# Tuning a nanobody against ZapA

The target is cell division protein ZapA: MEQIDVRILDRDYRLAVGPDEKPRLIEAAALVDQTMRAVRDENRLTHLDRIAIGAALQLAEQLILARQPAAPGPDSARRLRAVNEALEAEIRRQESLF

The starting nanobody, numbered sequentially rather than by an antibody scheme: QWQLVESGGGLVQAGGSLRLSCTASGFTASKNLVGWYRQTAGNEREWVALIQPGGSTYYADSVKGRFTISRDNAKNTVYLQMNSLKPEDTAVYYCTASDYGSDRRYRRYWGQGTPVTVSS

All structures and binding effects here are inferred by computation, not observed in experiments.

## CDR1 and CDR3

Step 1 mutates the binder from A to V at position 29, K to R at 31 and Y to L at 100. A29 has no stable contact, K31 grazes target Q34, and Y100 rests on target T35. How does this variant compare with the start in predicted affinity?

Result: It matches closely, so the start remains the working design. L100 leans on target Q34 instead, while V29 and R31 add no contact.

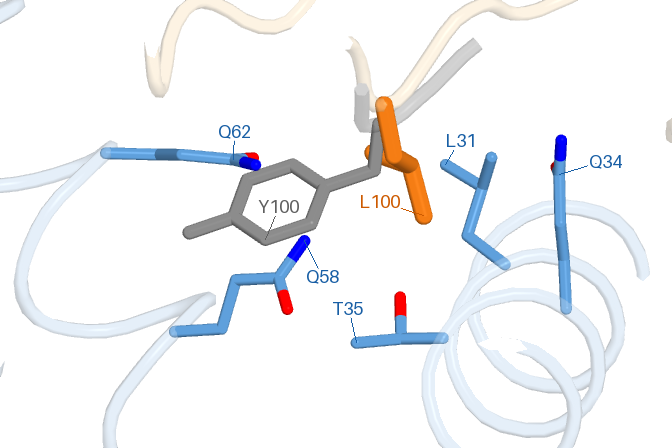
Y to L at position 100 near target Q34 and T35, with the old side chain gray, the new one orange and target residues blue. The close-ups each come from a single predicted structure, whose polar contacts are dashed; the text follows the consensus of the predictions, so the two can differ.

Step 2 tries S to V at position 98, Y to L at 100 and R to P at 105. S98 has a backbone hydrogen bond with target Q34, Y100 meets target T35, and R105 brushes target Q62 and L65. Do we lose affinity?

Result: No, predicted affinity holds level, and the mutations are set aside. The binder shifts, placing L100 against target L31 and Q34 and P105 against target A66. Lost bonds to target D33 and E61 may offset this packing.

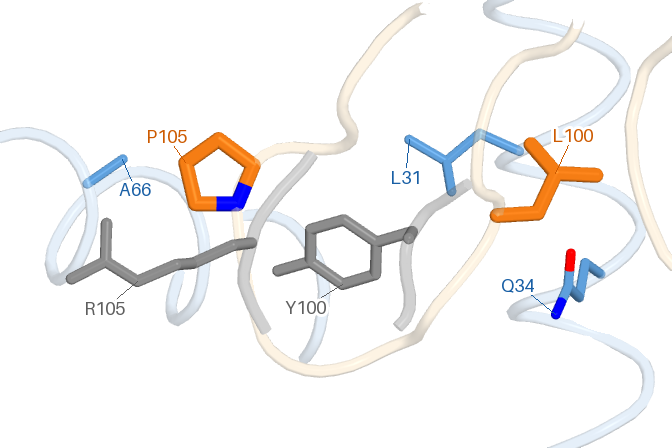
Y to L at position 100 and R to P at 105, with target L31, Q34 and A66.

Step 3 isolates K to R at position 31, which grazes target Q34. Is predicted binding lower or higher?

Result: Essentially the same, so lysine stays. Arginine keeps the charge and remains at the margin of the interface.

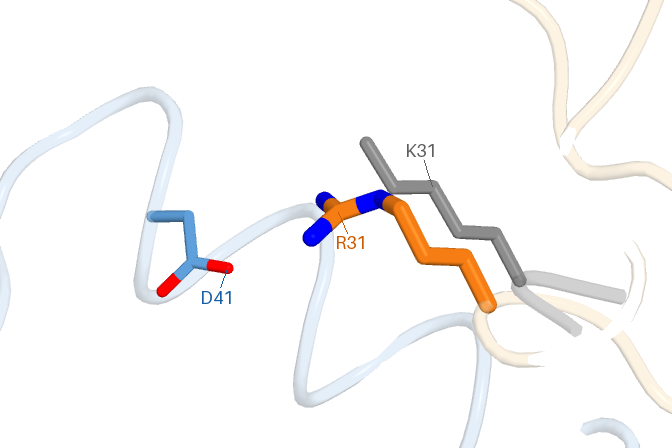
K to R at position 31, with target D41.

Step 4 combines K to E at position 31, S to L at 98 and Y to L at 100. The first two positions lie by target Q34, the third on target T35. Would this help or hurt the modelled interaction?

Result: Neither, really, and nothing is kept. L98 and L100 preserve the old contacts, while E31 has no lasting one, which may be why reversing its charge is tolerated.

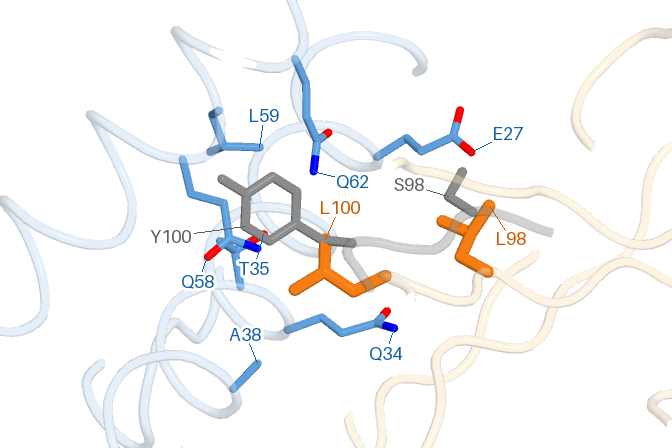
S to L at position 98 and Y to L at 100, with target E27, Q34 and T35.

Step 5 makes Y to L at position 109, which has no regular partner on ZapA. How does predicted affinity compare with the working design's?

Result: It is about equal, and tyrosine stays. Leucine finds no partner either, while binder R104 switches its salt bridge from target E61 to E42.

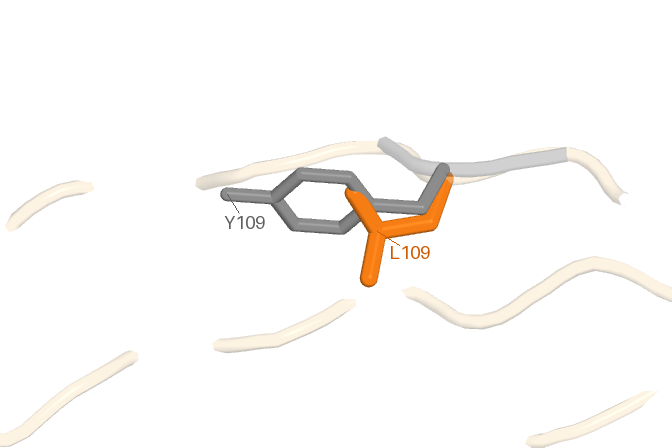
Y to L at position 109, with no target residue close enough to draw.

## The middle of CDR3 and the surrounding loops

Step 6 makes Y to L at position 100, S to P at 102 and D to R at 103. Y100 sits on target T35, S102 skims target E42, and D103 has no stable contact. Does affinity fall?

Result: No, predicted affinity rises, and this becomes the working design. L100 nestles against target L31, L59 and Q62, with a backbone hydrogen bond to Q34. P102 covers target A38, V39 and E42, while R103 forms a salt bridge with target E42 and touches E88.

Proline may stiffen the loop over a nonpolar patch, and arginine replaces a negative charge near an acidic residue. The gain belongs to the combination, since earlier variants carrying L100 show none.

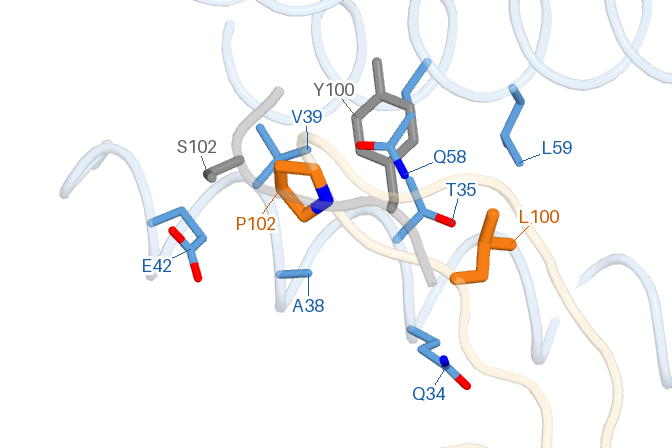
Y to L at position 100 and S to P at 102, with target A38, V39, E42 and L59.

Step 7 tries Q to R at position 52, S to L at 98 and P to W at 102. Q52 hydrogen-bonds to target D33 and the R7 backbone, S98 bonds to target Q34, and P102 covers target A38, V39 and E42. Does predicted binding go up or down?

Result: Down, so the working design stands. R52 pairs with target D33 and W102 reaches more surface, but the binder shifts and its N32 loses a hydrogen bond to target Q34. The added bulk may unseat it.

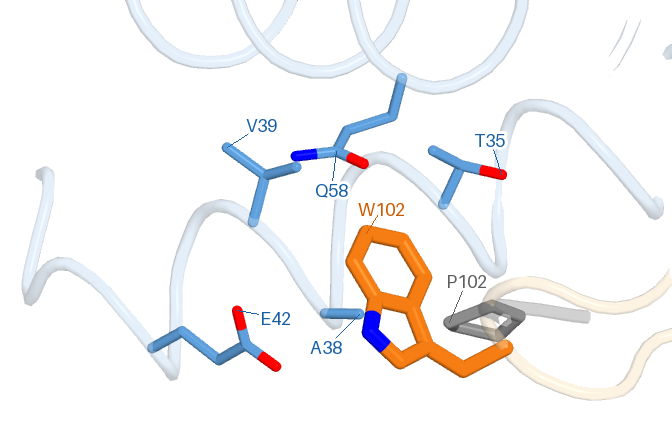
P to W at position 102, with target T35, A38, V39, E42 and Q58.

Step 8 brings G to S at position 54, L to F at 100 and P to S at 102. G54 skims target D33 and R37, L100 meets target L31, L59 and Q62, and P102 covers the patch around target V39. Would these mutations help or hurt?

Result: They hurt predicted binding and are dropped. F100 lies toward target E27 and A30, leaving L59 and Q62, and S102 holds no contact. Losing that packing probably costs affinity.

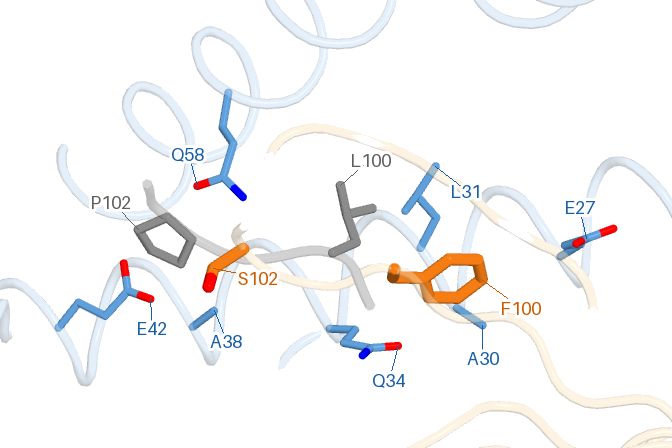
L to F at position 100 and P to S at 102, with target A30, L31 and A38.

Step 9 makes L to F at position 33, R to L at 105 and R to G at 108. Binder L33 lies on target A30 and L31, R105 brushes the area around target L65, and R108 pairs with target E27. How does the variant compare in predicted affinity?

Result: It roughly ties the working design and is not adopted. In a shifted pose, F33 also reaches target E27, and L105 meets target L65 and V83, perhaps balancing the lost salt bridge.

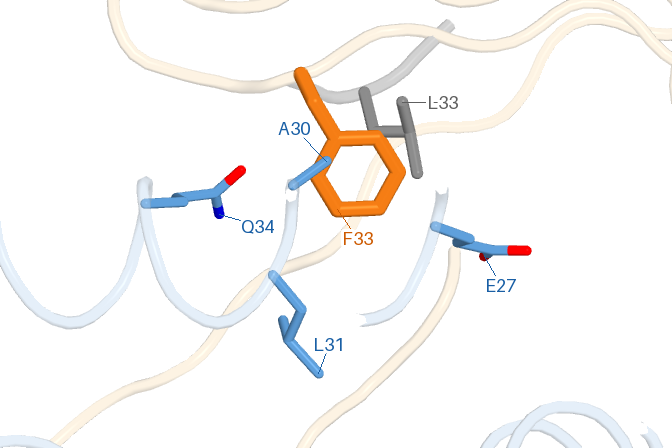
L to F at position 33, with target E27, A30, L31 and Q34.

## CDR2 and the target's strand

Step 10 changes G to L at position 54, in light contact with target D33 and R37. Do we lose affinity?

Result: Yes, predicted affinity falls, so glycine stays. Leucine gains no real contact, and the binder moves, pulling its L33 off target A30 and L31. The loop may need glycine's small size or backbone freedom.

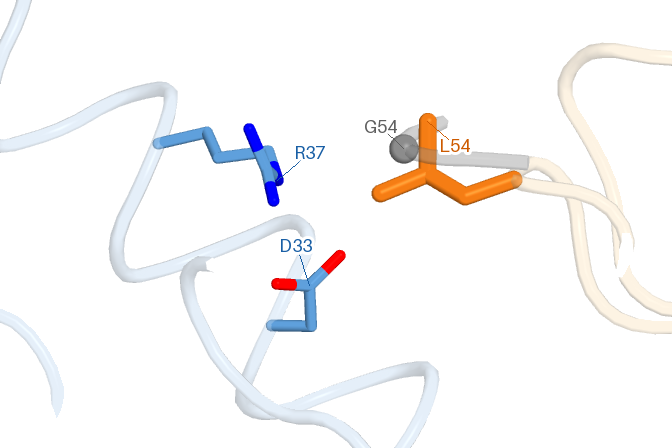
G to L at position 54, with target D33 and R37.

Step 11 combines G to L at position 54, Y to F at 58 and R to P at 103. G54 skims target D33 and R37, and R103 pairs with target E42. Y58 rests on target V6 and I26 and hydrogen-bonds to the R7 backbone. Is predicted binding lower or higher?

Result: Far lower, and the variant is dropped. No reliable pose emerges, so contacts cannot explain the loss. Phenylalanine lacks the hydroxyl and proline the charge, but their effects cannot be separated.

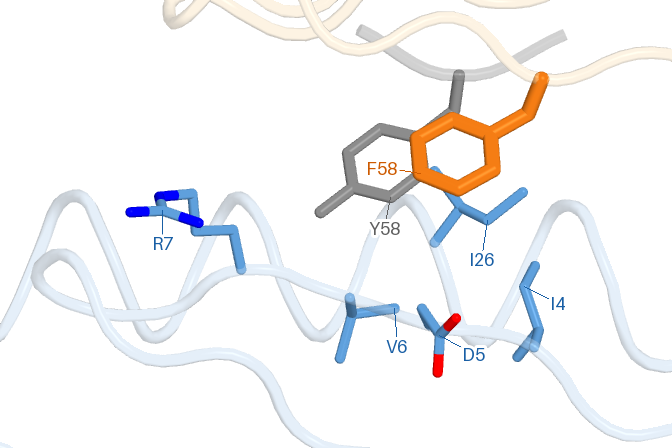
Y to F at position 58, with target V6, R7 and I26.

Step 12 tries Y to A at position 58, S to R at 98 and R to Y at 105. Y58 holds the target's strand at V6 and R7, S98 bonds to target Q34, and R105 brushes target L65. Would this help or hurt?

Result: It hurts predicted binding badly and is discarded. The binder cannot be placed with confidence, and any of these mutations could contribute.

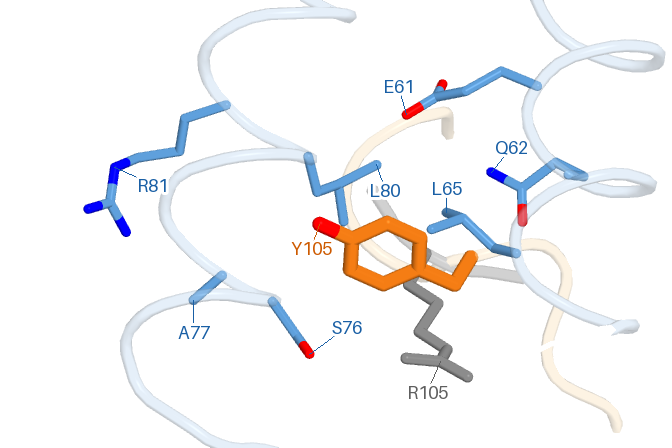
R to Y at position 105, overlaid on the earlier pose, with target Q62, L65 and L80.

Step 13 makes only Y to I at position 58, replacing the ring that meets target V6, R7 and I26. How does it compare with the working design?

Result: It falls far short in predicted affinity, with no dependable pose, so tyrosine stays. Hydrophobicity alone seems insufficient here; the flat ring, its hydroxyl or both probably matter.

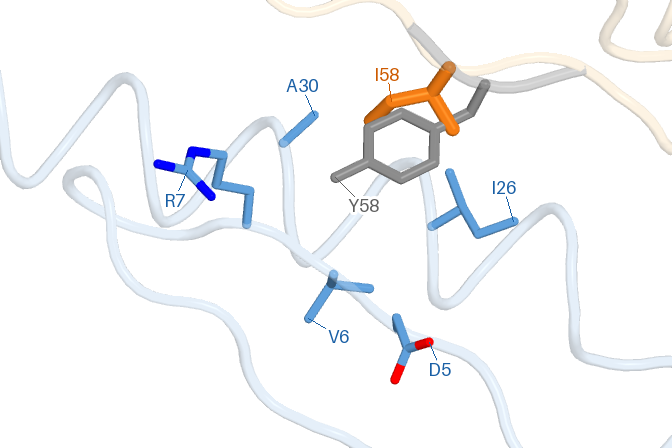
Y to I at position 58, with target V6, R7 and I26.

## CDR3 along the target's helices

Step 14 changes L to D at position 100, which sits among target L31, L59 and Q62. Does that cost affinity?

Result: Yes, predicted affinity drops sharply, and leucine stays. There is no trustworthy pose to inspect, but burying a charge beside the target's leucines is probably costly.

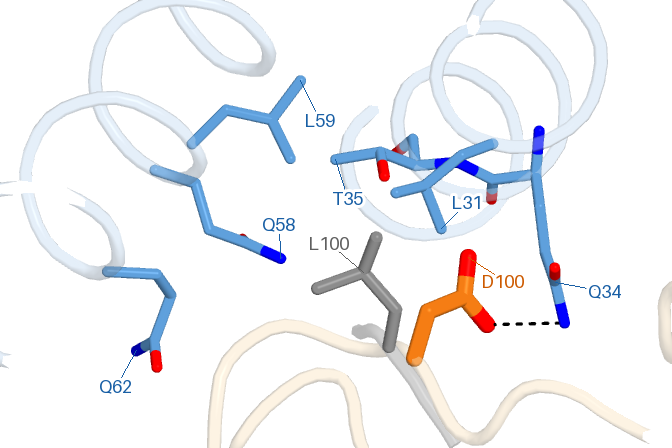
L to D at position 100, with target L31, L59 and Q62.

Step 15 makes R to A at position 103, which pairs with target E42 and touches E88. Is predicted binding weaker or stronger?

Result: Much weaker, so arginine stays. Alanine makes no lasting contact, and binder L100 loses its hold on target L59. The long, positive side chain may both attract ZapA and help seat the loop.

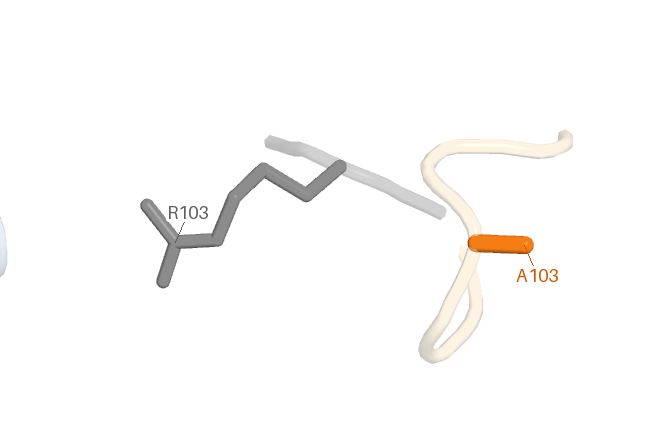
R to A at position 103, with no target residue near enough to show.

Step 16 tries R to P at position 105, which lightly touches target Q62, L65, A70 and L80. Would proline help or hurt?

Result: It hurts predicted binding and is not kept. P105 settles on target L65 and A66, but L100 leaves target L59 and Q62, and P102 leaves target E42. Proline is tolerated in step 2, so it may conflict specifically with the loop adopted in step 6.

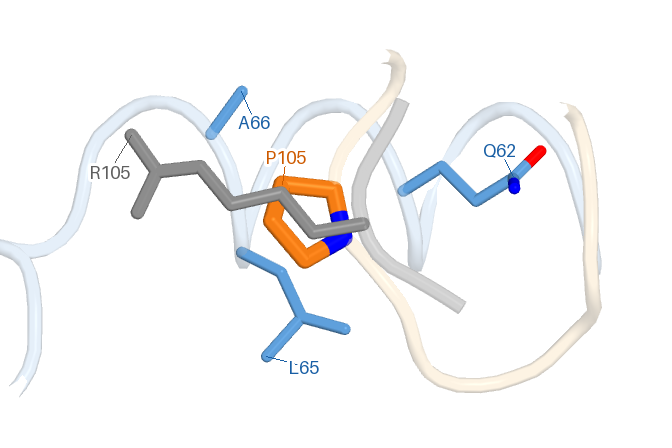
R to P at position 105, with target Q62, L65 and A66.

Step 17 combines S to D at position 56, S to I at 98 and R to I at 108. S56 grazes target R7, S98 bonds to target Q34, and R108 pairs with target E27. How does predicted affinity compare?

Result: It is close to that of the working design, which stands. D56 gains a salt bridge with target R7 as the one to target E27 disappears, possibly an even trade. I98 keeps the backbone bond.

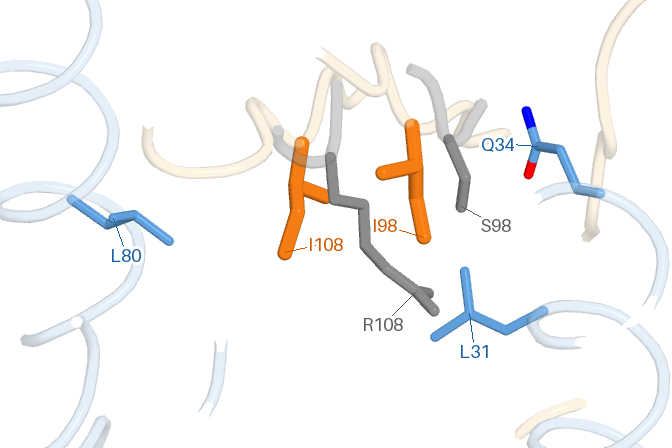
S to I at position 98 and R to I at 108, with target L31, Q34 and L80.

Step 18 isolates S to V at position 98, which has a backbone hydrogen bond with target Q34. Do we lose affinity?

Result: No, we gain it in the prediction, and valine joins the working design. V98 keeps the bond and adds packing against target L31, while binder N32 settles against target Q34. A compact nonpolar group seems to suit this spot. Valine brings no gain in step 2, so its benefit probably depends on the surrounding loop.

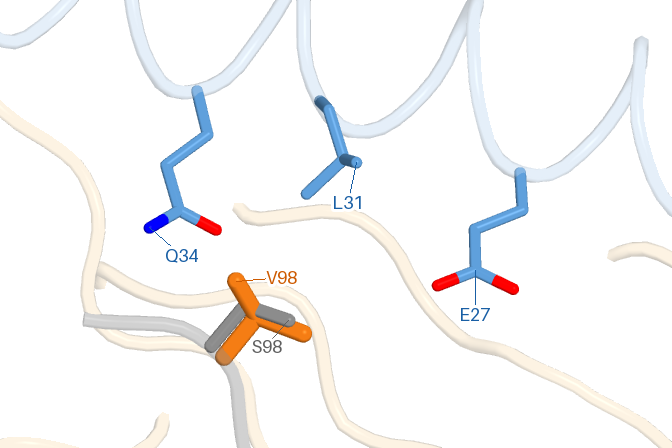
S to V at position 98, with target E27, L31 and Q34.

## The whole interface

The best design carries S to V at position 98, Y to L at 100, S to P at 102 and D to R at 103. It is predicted to bind far better than the start, with moderate confidence in the modelled interface.

Its sequence: QWQLVESGGGLVQAGGSLRLSCTASGFTASKNLVGWYRQTAGNEREWVALIQPGGSTYYADSVKGRFTISRDNAKNTVYLQMNSLKPEDTAVYYCTAVDLGPRRRYRRYWGQGTPVTVSS

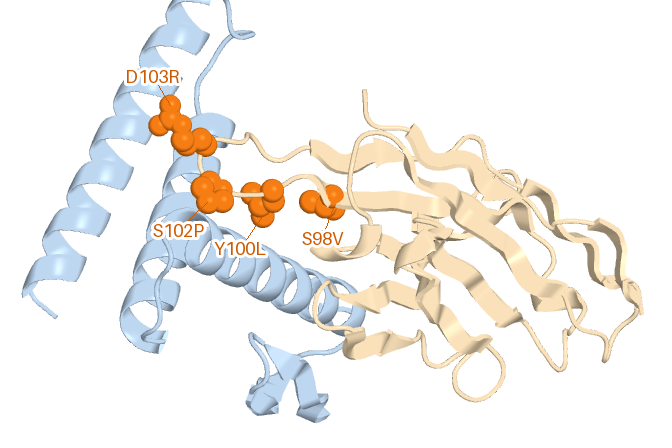
The final complex, with ZapA pale blue, the binder pale orange and side chains that differ from the start as orange spheres.

In CDR3, the predictions favor modestly sized nonpolar side chains: V98 on target L31, L100 against target L31 and L59, and P102 over target A38 and V39. They also favor arginine at 103, although binder R104 holds the salt bridge to target E42 in the final model, so that pairing may not fully explain the preference.

In CDR2, they favor tyrosine at 58 against the target's strand and glycine at 54. Binder L33, W47 and L50 supply further hydrophobic packing, and N32, Y37 and Q52 add hydrogen bonds, though none of these is tested alone. Binder positions 31 and 109 appear tolerant.

The predictions argue against aspartate at binder position 100, isoleucine at 58, leucine at 54, alanine at 103 and, in the final loop, proline at 105. They also discourage adding bulk that wins new contacts by displacing those already in place.